# Editing a minibinder against a KaiB domain-containing protein

The target is a bacterial KaiB domain-containing protein: MNARAPTIPGKKVPAGADTGIRLRLYVTGATSLSLRAMANIKSICVDYLHDLNPDLQIIDLYRDPSSARAKQIFAAPTLIKEFPLPSCRIIGDLSKKDRVLRSLGLPPPSPLTS

Starting minibinder: SQKELEKFLEGFIAWEKYVIPNIPPEYFDAAKEHIKDSLEYFKKRTKNKALLKEAEKVFNKFLKKIEERKKESQ

Structure prediction before any mutation:
């Protein structure tokens, strides 16, 4: 039996190794590049990843510098896909969304047949 | 607040002190852009000229170190 109170489950659909896509965006406060990266990855999650139950977290490197060290982040903003494997990272404001999707190893969007 | 900007600068320094000696060459241009972006953020959030001057010295110091790393790798 757990002696501590359990973590509250159910805030997001399962994050992990089976069906979700786990994304971490490393930013440096609300700088211009960071804001654009946040807007672009949120748009990608809504427009292209909603069926994959994306687990997006945004990590401010200036509030948590040890995360940068643990993940070897050398530039910001940087997006890391931790799942599904293989992991990858994309540096910049994520403005070229087709490139971002390809780098994430995701299938292209379904053909638009209108 | 000025306190938030001081913490921002402390976080920037701590991270850049790790980054500069370890940064792979393919990251140099992105690292320079990040420093410039951080400086612009700082300039937009304070009218305190002494704080700005100190921050600019820090940002420019790290920009110079990246340029030195670039020349060493060429």
């Amino acid at each position: 039996m757990n002696a501590r109170a359990p973590t509250i489950p159910g805030k997001k659909v399962p994050a992990g190794a089976d069906t979700g896509i786990r994304l971490r965006l490393y930013v440096t406060g609300a700088t211009s590049l960071s804001l654009r990266a946040m807007a672009n990855i949120k748009s990608i999650c809504v427009d292209y990843l909603h069926d994959l139950n994306p687990d997006l977290q945004i990590i401010d490197l200036y509030r948590d510098p040890s995360s940068a060290r643990a993940k070897q982040i050398f530039a910001a903003p940087t997006l890391i896909k931790e799942f599904p494997l293989p992991s990858c990272r994309i540096i910049g404001d994520l403005s070229k969304k087709d490139r971002v999707l390809r780098s994430l190893g995701l299938p292209p969007p379904s053909p638009l047949t209108s | 607040s000025q306190k938030e900007l001081e913490k921002f600068l402390e976080g920037f320094i701590a991270w850049e002190k790790y980054v500069i000696p370890n940064i792979p060459p393919e990251y140099f241009d992105a690292a320079k852009e990040h420093i410039k972006d951080s400086l612009e953020y700082f300039k937009k959030r304070t009218k305190n000229k002494a704080l700005l001057k100190e921050a600019e010295k820090v940002f420019n110091k790290f920009l110079k170190k990246i340029e030195e790393r670039k020349k060493e790798s060429q």

All structures and effects on binding described here are computed, not measured in experiments.

## Step 1

Q: What does F12I+A30W, in binder helices 1 and 2, do to the starting design?

A: The modelled interface deteriorates sharply, so the starting design remains the parent, the best design so far. Binder Phe12 rests on target Tyr62, and binder Ala30 grazes target Ala75 and Ile91. The variant cannot be placed reliably. Losing the ring at 12 or crowding at 30 could be responsible.

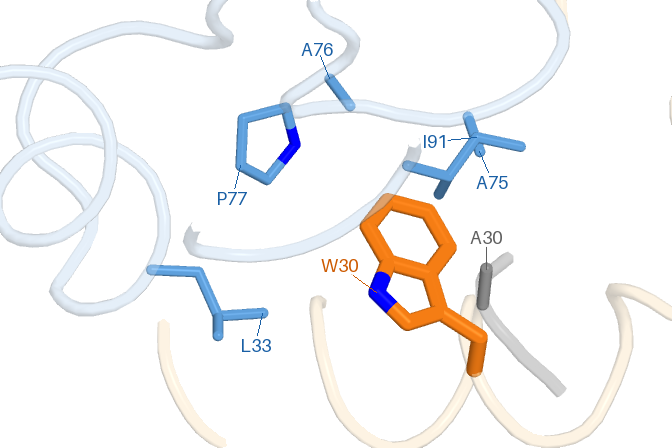
A30W near target Ala75 and Ile91, with the old side chain gray, the new one orange and target residues blue. The close-ups each come from a single predicted structure, whose polar contacts are dashed; the description keeps to bonds found in a majority of the models.

## Step 2

Q: How does F8H in helix 1 fare?

A: Predicted affinity is essentially unchanged, and the parent stays. Binder His8 keeps the phenylalanine's contact with target Tyr62 but not Thr31, while binder Trp15 loses target Ala68. A smaller, more polar ring seems adequate here.

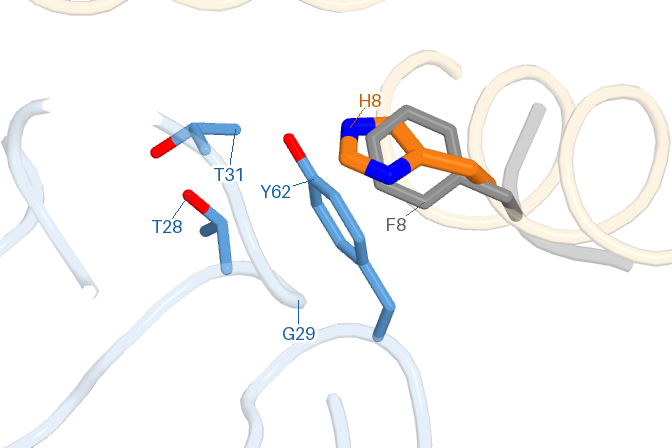
F8H beside target Thr31 and Tyr62.

## Step 3

Q: What follows from S38D in helix 2?

A: It is computed to be highly unfavorable and is dropped. Binder Ser38 hydrogen-bonds to target Tyr62; with aspartate, no dependable binding arrangement emerges. This parent may accommodate the added charge poorly.

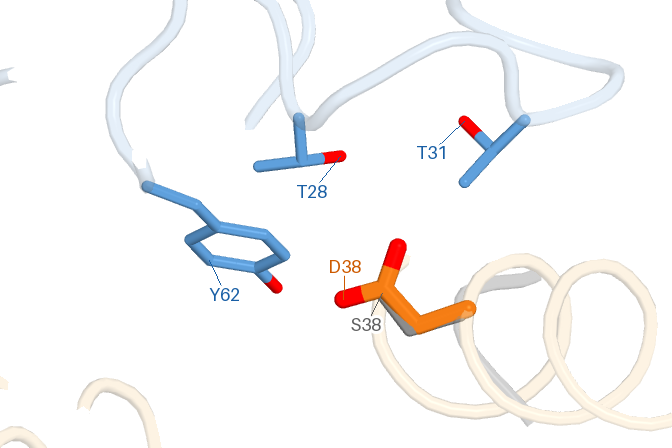
S38D laid onto the parent's pose, near target Thr28, Thr31 and Tyr62.

## Step 4

Q: What is the effect of A14E+W15F in helix 1?

A: The pair is expected to enhance affinity greatly, giving a new parent. Binder Glu14 reaches target Pro65, where alanine has no stable contact. Binder Phe15 keeps the tryptophan's packing against target Leu61, Tyr62, Ala68, Ile73 and Phe74, giving up Ala75 and a hydrogen bond to the Ile73 backbone. Binder Tyr18 now meets target Ala68 and hydrogen-bonds to its backbone, while binder His34 leaves target Ala76. The smaller ring may let the helix settle onto this hydrophobic patch, though either edit could contribute.

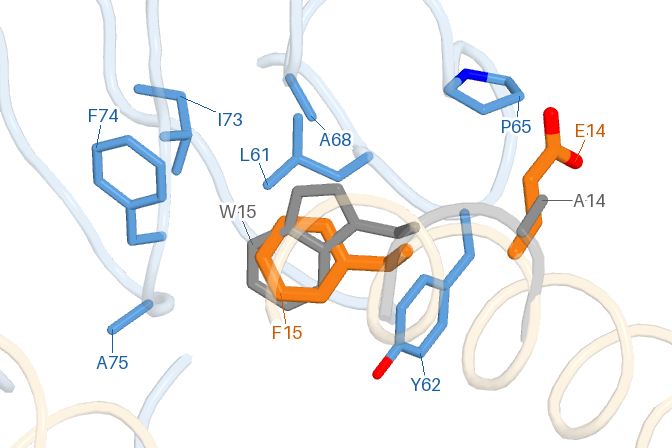
A14E+W15F among target Leu61, Tyr62, Pro65, Ala68 and Phe74.

## Step 5

Q: How does Y41H+E54K, in helices 2 and 3, compare with the parent?

A: The modelled interface improves, and both edits carry forward. Binder His41 lies against target Ala30 and Thr31, as tyrosine does, and adds a hydrogen bond to that alanine's backbone. Binder position 54 has no lasting target contact in either form. The new bond may help, but its effect is not isolated.

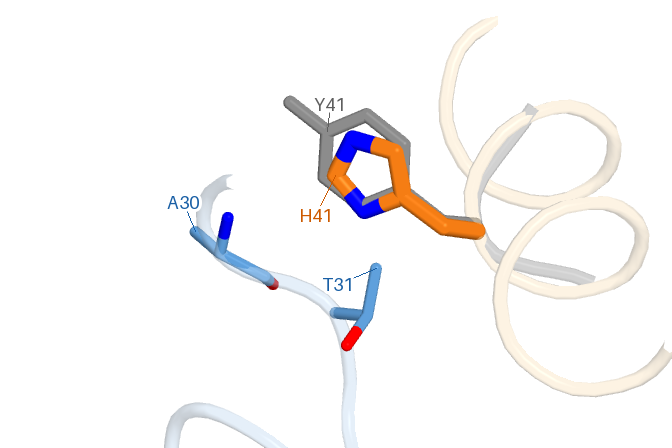
Y41H beside target Ala30 and Thr31.

## Step 6

Q: What happens with L5M in helix 1?

A: The edit is computed to be favorable and joins the parent. Neither leucine nor methionine touches the target consistently, so the contacts do not explain the gain.

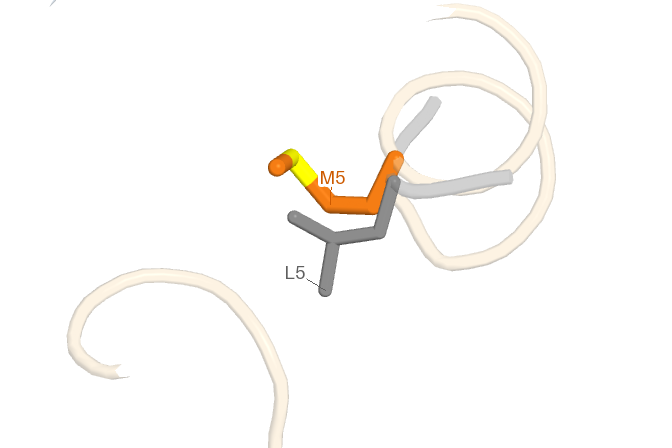
L5M, with no target residue near enough to draw.

## Step 7

Q: What does N22L, in the loop after helix 1, do?

A: It is expected to reduce affinity greatly and is discarded. Binder Asn22 only brushes target Arg69 and Phe74, yet the leucine variant has no convincing fit. Asparagine may matter more for shaping the loop than for direct contact.

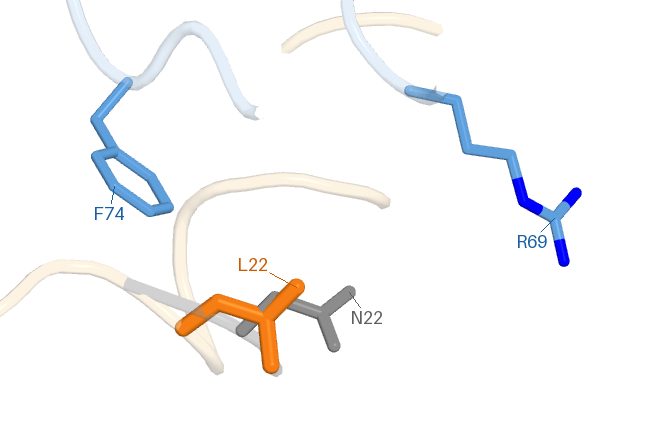
N22L near target Arg69 and Phe74.

## Step 8

Q: How does the design respond to F8Q in helix 1?

A: The modelled interface deteriorates severely, so the parent stands. Binder Phe8 lies against target Thr31 and Tyr62, whereas glutamine leaves the binder's placement uncertain. Since an earlier parent tolerates histidine, a flat aromatic ring may be what this position needs.

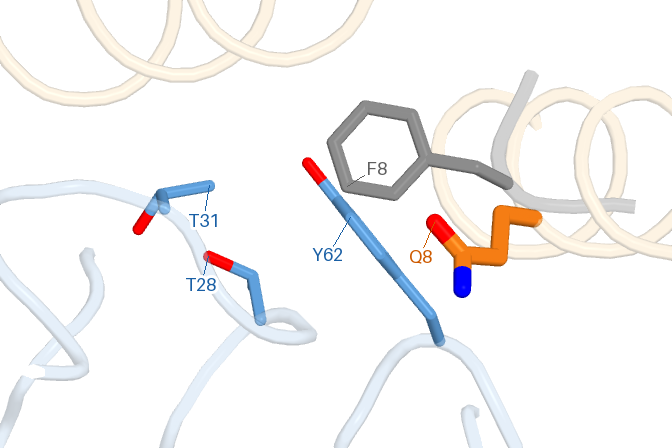
F8Q near target Thr28, Thr31 and Tyr62.

## Step 9

Q: What comes of E4Q+F8P+N22Y+Y27Q, spanning helix 1, the loop and helix 2?

A: The set is computed to be very unfavorable and is not kept. No reliable complex emerges. Binder Glu4 has no stable target contact and Asn22 only marginal ones, but Phe8 meets target Thr31 and Tyr62, and binder Tyr27 meets target Phe74 and Ile91. Removing those rings, or putting proline in a helix, could each do harm.

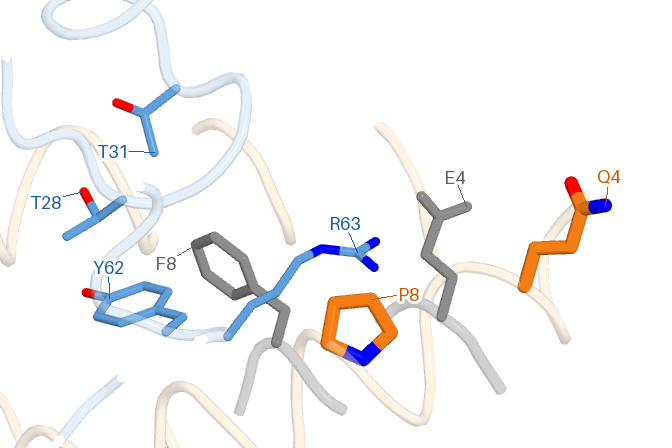
E4Q+F8P laid onto the parent's pose, near target Thr31, Tyr62 and Arg63.

## Step 10

Q: What comes of K3E+P25E+S38D+A55G, spread over all three helices?

A: This set is expected to enhance affinity, and the variant becomes the parent. Binder Asp38 keeps serine's hydrogen bond to target Tyr62, packs against it and adds a bond to target Thr28. The other edited positions make no sustained target contact before or after. Binder His34 regains target Ala76 but stops packing against Tyr62, binder Glu33 leaves target Leu33, and binder His41 loses its bond to target Ala30.

A carboxylate suits the threonine and tyrosine hydroxyls, yet S38D alone is highly unfavorable in step 3. Its effect apparently depends on the accompanying or intervening edits.

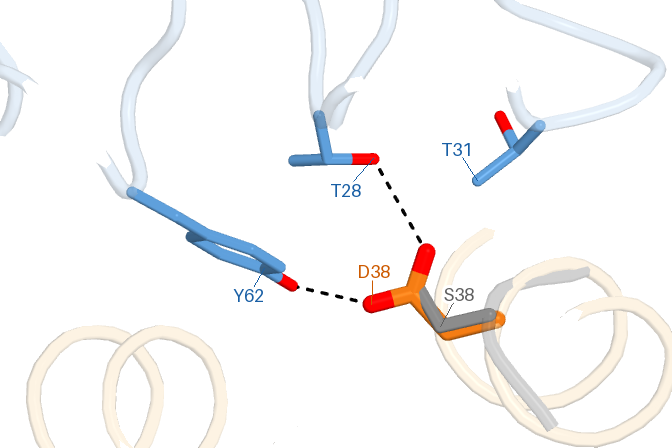
S38D beside target Thr28, Thr31 and Tyr62.

## Step 11

Q: How does F12W in helix 1 fare?

A: It is computed to be strongly unfavorable, and the binder keeps Phe12. Both rings rest on target Tyr62, so the contacts leave the loss unexplained. Tryptophan may simply be too bulky here.

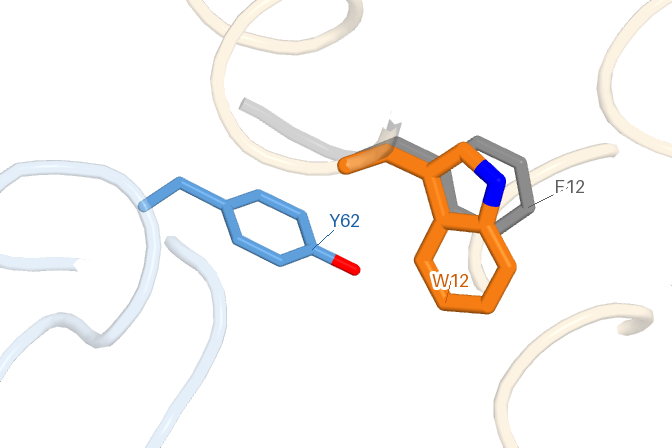
F12W beside target Tyr62.

## Step 12

Q: What happens when F15W restores the original helix 1 residue?

A: The modelled interface deteriorates, so binder Phe15 stays. Tryptophan keeps target Leu61, Tyr62, Ile73 and Phe74 but loses Ala68, with which binder Tyr18 also loses its packing and hydrogen bond. New contacts, binder Phe8 with target Thr28 and binder His41 with target Ala30, do not compensate. This lone edit suggests the smaller ring supplies part of the gain in step 4.

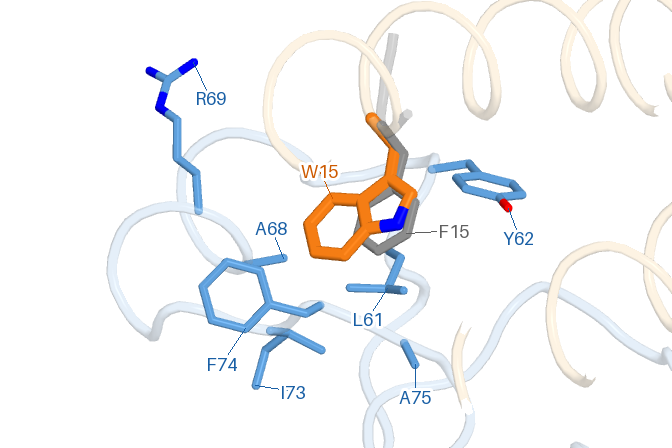
F15W among target Leu61, Tyr62, Ala68, Ile73 and Phe74.

## Step 13

Q: What is the effect of Y18L+P24Y, in helix 1 and the loop?

A: The pair is expected to reduce affinity and is set aside. Binder Leu18 touches only target Pro65, giving up tyrosine's contacts with target Ala68, Arg69 and Phe74, including the backbone hydrogen bond. Binder position 24 meets target Phe74 either way. Leucine's shorter reach and missing hydroxyl are a plausible cause, though the edits are not separated.

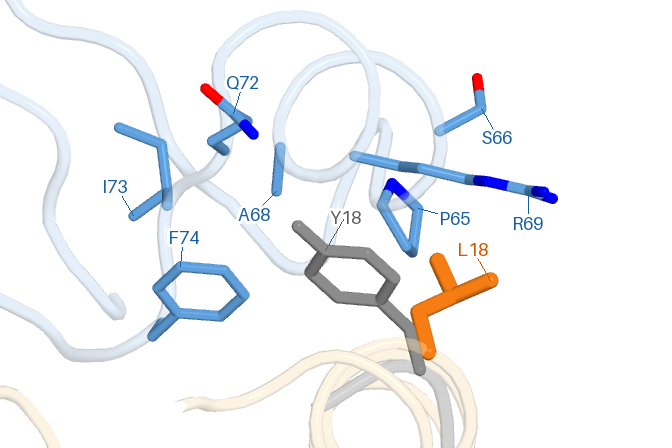
Y18L near target Pro65, Ala68, Arg69 and Phe74.

## Step 14

Q: How does N22D in the loop compare with the parent?

A: It is computed to be unfavorable, and binder Asn22 remains. Asparagine skims target Phe74; aspartate skims Arg69 too, without forming a stable salt bridge. Meanwhile binder Tyr18 loses target Ala68 and Phe74, hydrogen bond included. The loop edit may disturb the neighboring helix.

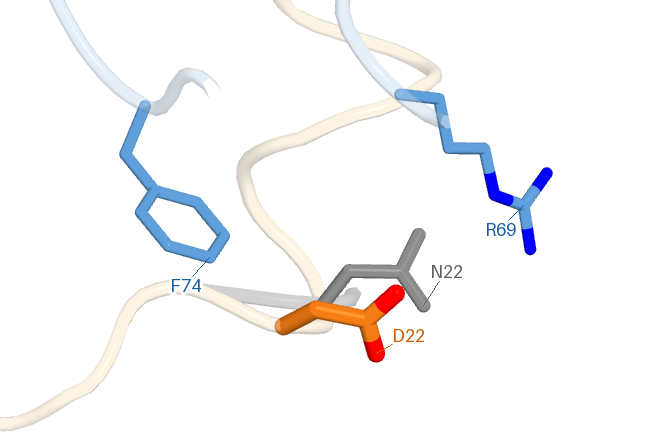
N22D near target Arg69 and Phe74.

## Step 15

Q: What does G11M+D38W, in helices 1 and 2, do?

A: The modelled interface deteriorates drastically, and neither edit is kept. Binder Gly11 sits just within reach of target Tyr62, and binder Asp38 hydrogen-bonds to target Thr28 and Tyr62. The variant finds no trustworthy placement, perhaps because both edits add bulk near that tyrosine and one removes the carboxylate.

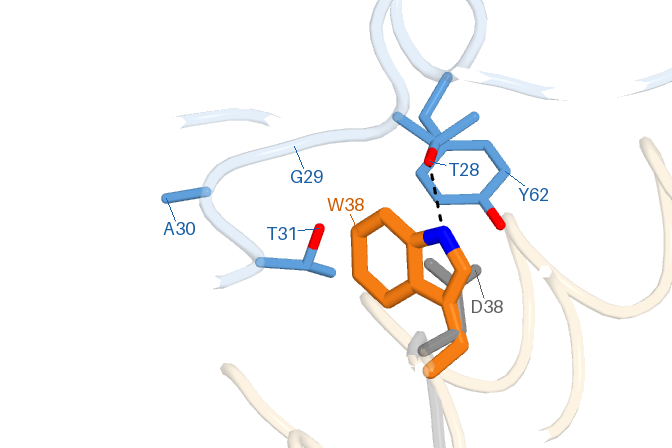
D38W near target Thr28, Thr31 and Tyr62.

## Step 16

Q: What follows from Y18I+D37L, in helices 1 and 2?

A: These edits are expected to reduce affinity steeply, so the parent stands. Binder Ile18 keeps target Arg69 and gains Pro65, but loses Ala68 and Phe74. Binder Asp37 lies against target Ser32 and Leu33, hydrogen-bonding to Thr31 and the Leu33 backbone; leucine's side chain cannot make such bonds and merely grazes Leu33. Binder Phe15 and Ile23 also lose target Phe74, and Phe15 loses target Ile73. Both helices appear to lose anchors.

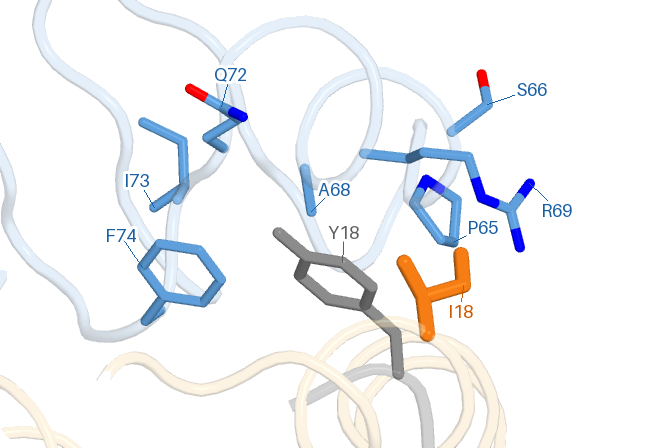
Y18I near target Pro65, Ala68, Arg69 and Phe74.

## Step 17

Q: How does F8R+F15M+Y18A+H34L, across helices 1 and 2, fare?

A: The combination is computed to be highly unfavorable and is dropped. It removes the binder rings at 8, 15 and 18, which together cover target Tyr62, Ala68 and Phe74, along with binder His34's hydrogen bonds to target Tyr62 and the Ala76 backbone. The complex cannot be modelled with confidence, and no single edit can be blamed.

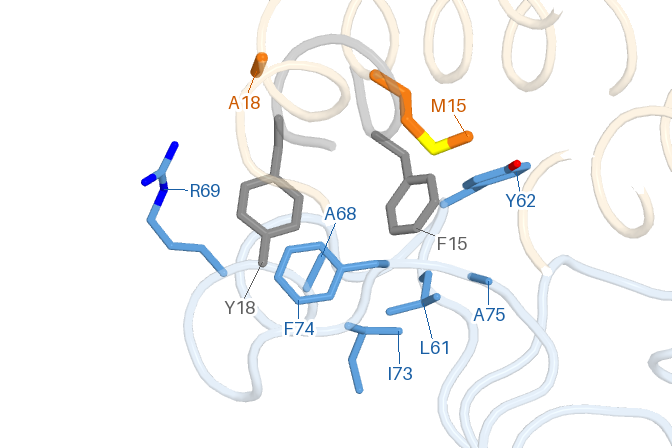
F15M+Y18A laid onto the parent's pose, near target Tyr62, Ala68, Arg69 and Phe74.

## Step 18

Q: What happens with Y27F+H34Y in helix 2?

A: The modelled interface deteriorates, leaving the parent in place. Binder Phe27 preserves tyrosine's packing against target Phe74 and Ile91. Binder Tyr34 retains only target Ala75, losing histidine's bond to target Tyr62 and its packing and backbone bond with Ala76. This hints that the larger ring cannot match histidine's bonding geometry, although neither edit is tested alone.

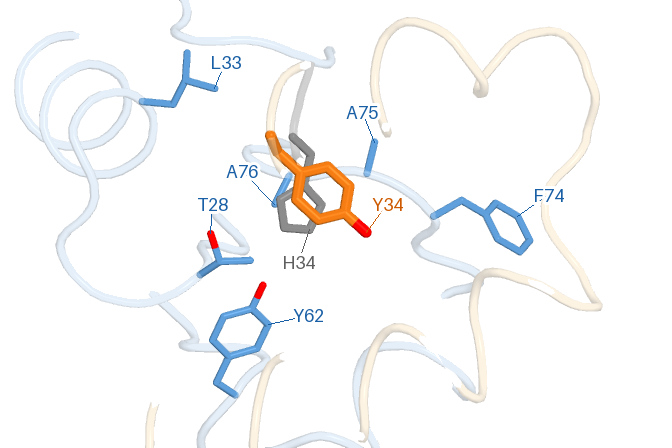
H34Y near target Tyr62, Ala75 and Ala76.

## Step 19

Q: What is the effect of E14Q+F15I in helix 1?

A: The pair is expected to reduce affinity greatly and is not adopted. Binder Gln14 still touches target Pro65. Binder Ile15 keeps target Tyr62 and Ala68 and gains Pro65, but loses Leu61, Ile73 and Phe74. Binder Tyr18 also lets go of target Ala68. A branched side chain probably covers this patch less well than a flat ring, though E14Q may contribute.

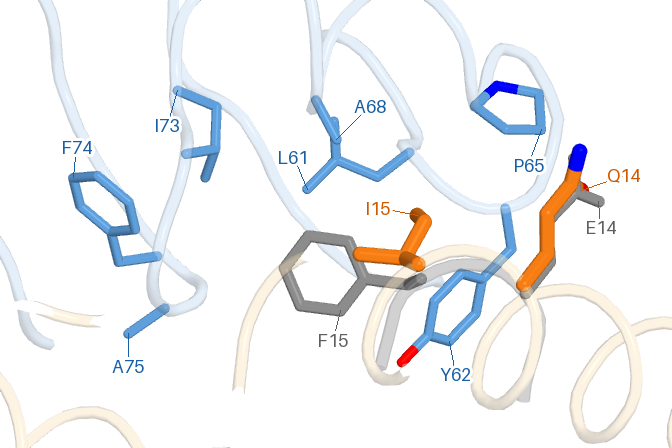
E14Q+F15I among target Leu61, Tyr62, Pro65, Ile73 and Phe74.

## What this target wants

The best design is the parent from step 10, carrying K3E+L5M+A14E+W15F+P25E+S38D+Y41H+E54K+A55G. Its interface is confidently modelled, and together its edits are expected to enhance affinity greatly over the start.

Final minibinder: SQEEMEKFLEGFIEFEKYVIPNIPEEYFDAAKEHIKDDLEHFKKRTKNKALLKKGEKVFNKFLKKIEERKKESQ

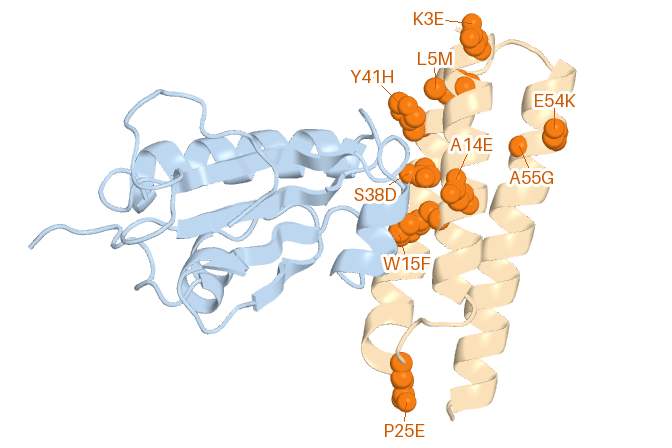
The final complex, with the target pale blue, the binder pale orange and side chains that differ from the start as orange spheres.

The predictions favor an aromatic face on binder helix 1: Phe8 (or possibly histidine) and Phe12 against target Tyr62, and binder Phe15 across target Leu61, Tyr62, Ala68, Ile73 and Phe74. Binder Tyr18 adds a hydrogen bond to the target Ala68 backbone, and binder Glu14 meets target Pro65. Binder Val19, Ile23, Pro24 and Tyr27 surround target Phe74 with nonpolar surface.

Further along helix 2, they favor compact polar side chains. Binder His34 bonds to target Tyr62 and Ala76, binder Asp37 to target Thr31 and Leu33, and binder Asp38, in a suitable sequence background, to target Thr28 and Tyr62. Binder His41 rests on target Thr31.

They disfavor tryptophan at binder positions 12 and 15, glutamine at 8, and leucine or aspartate in place of Asn22, however light its contacts. Replacing binder Tyr18, His34 or Asp37, or adding bulk at 11, 30 or 38, also looks risky, though that evidence comes only from combined edits.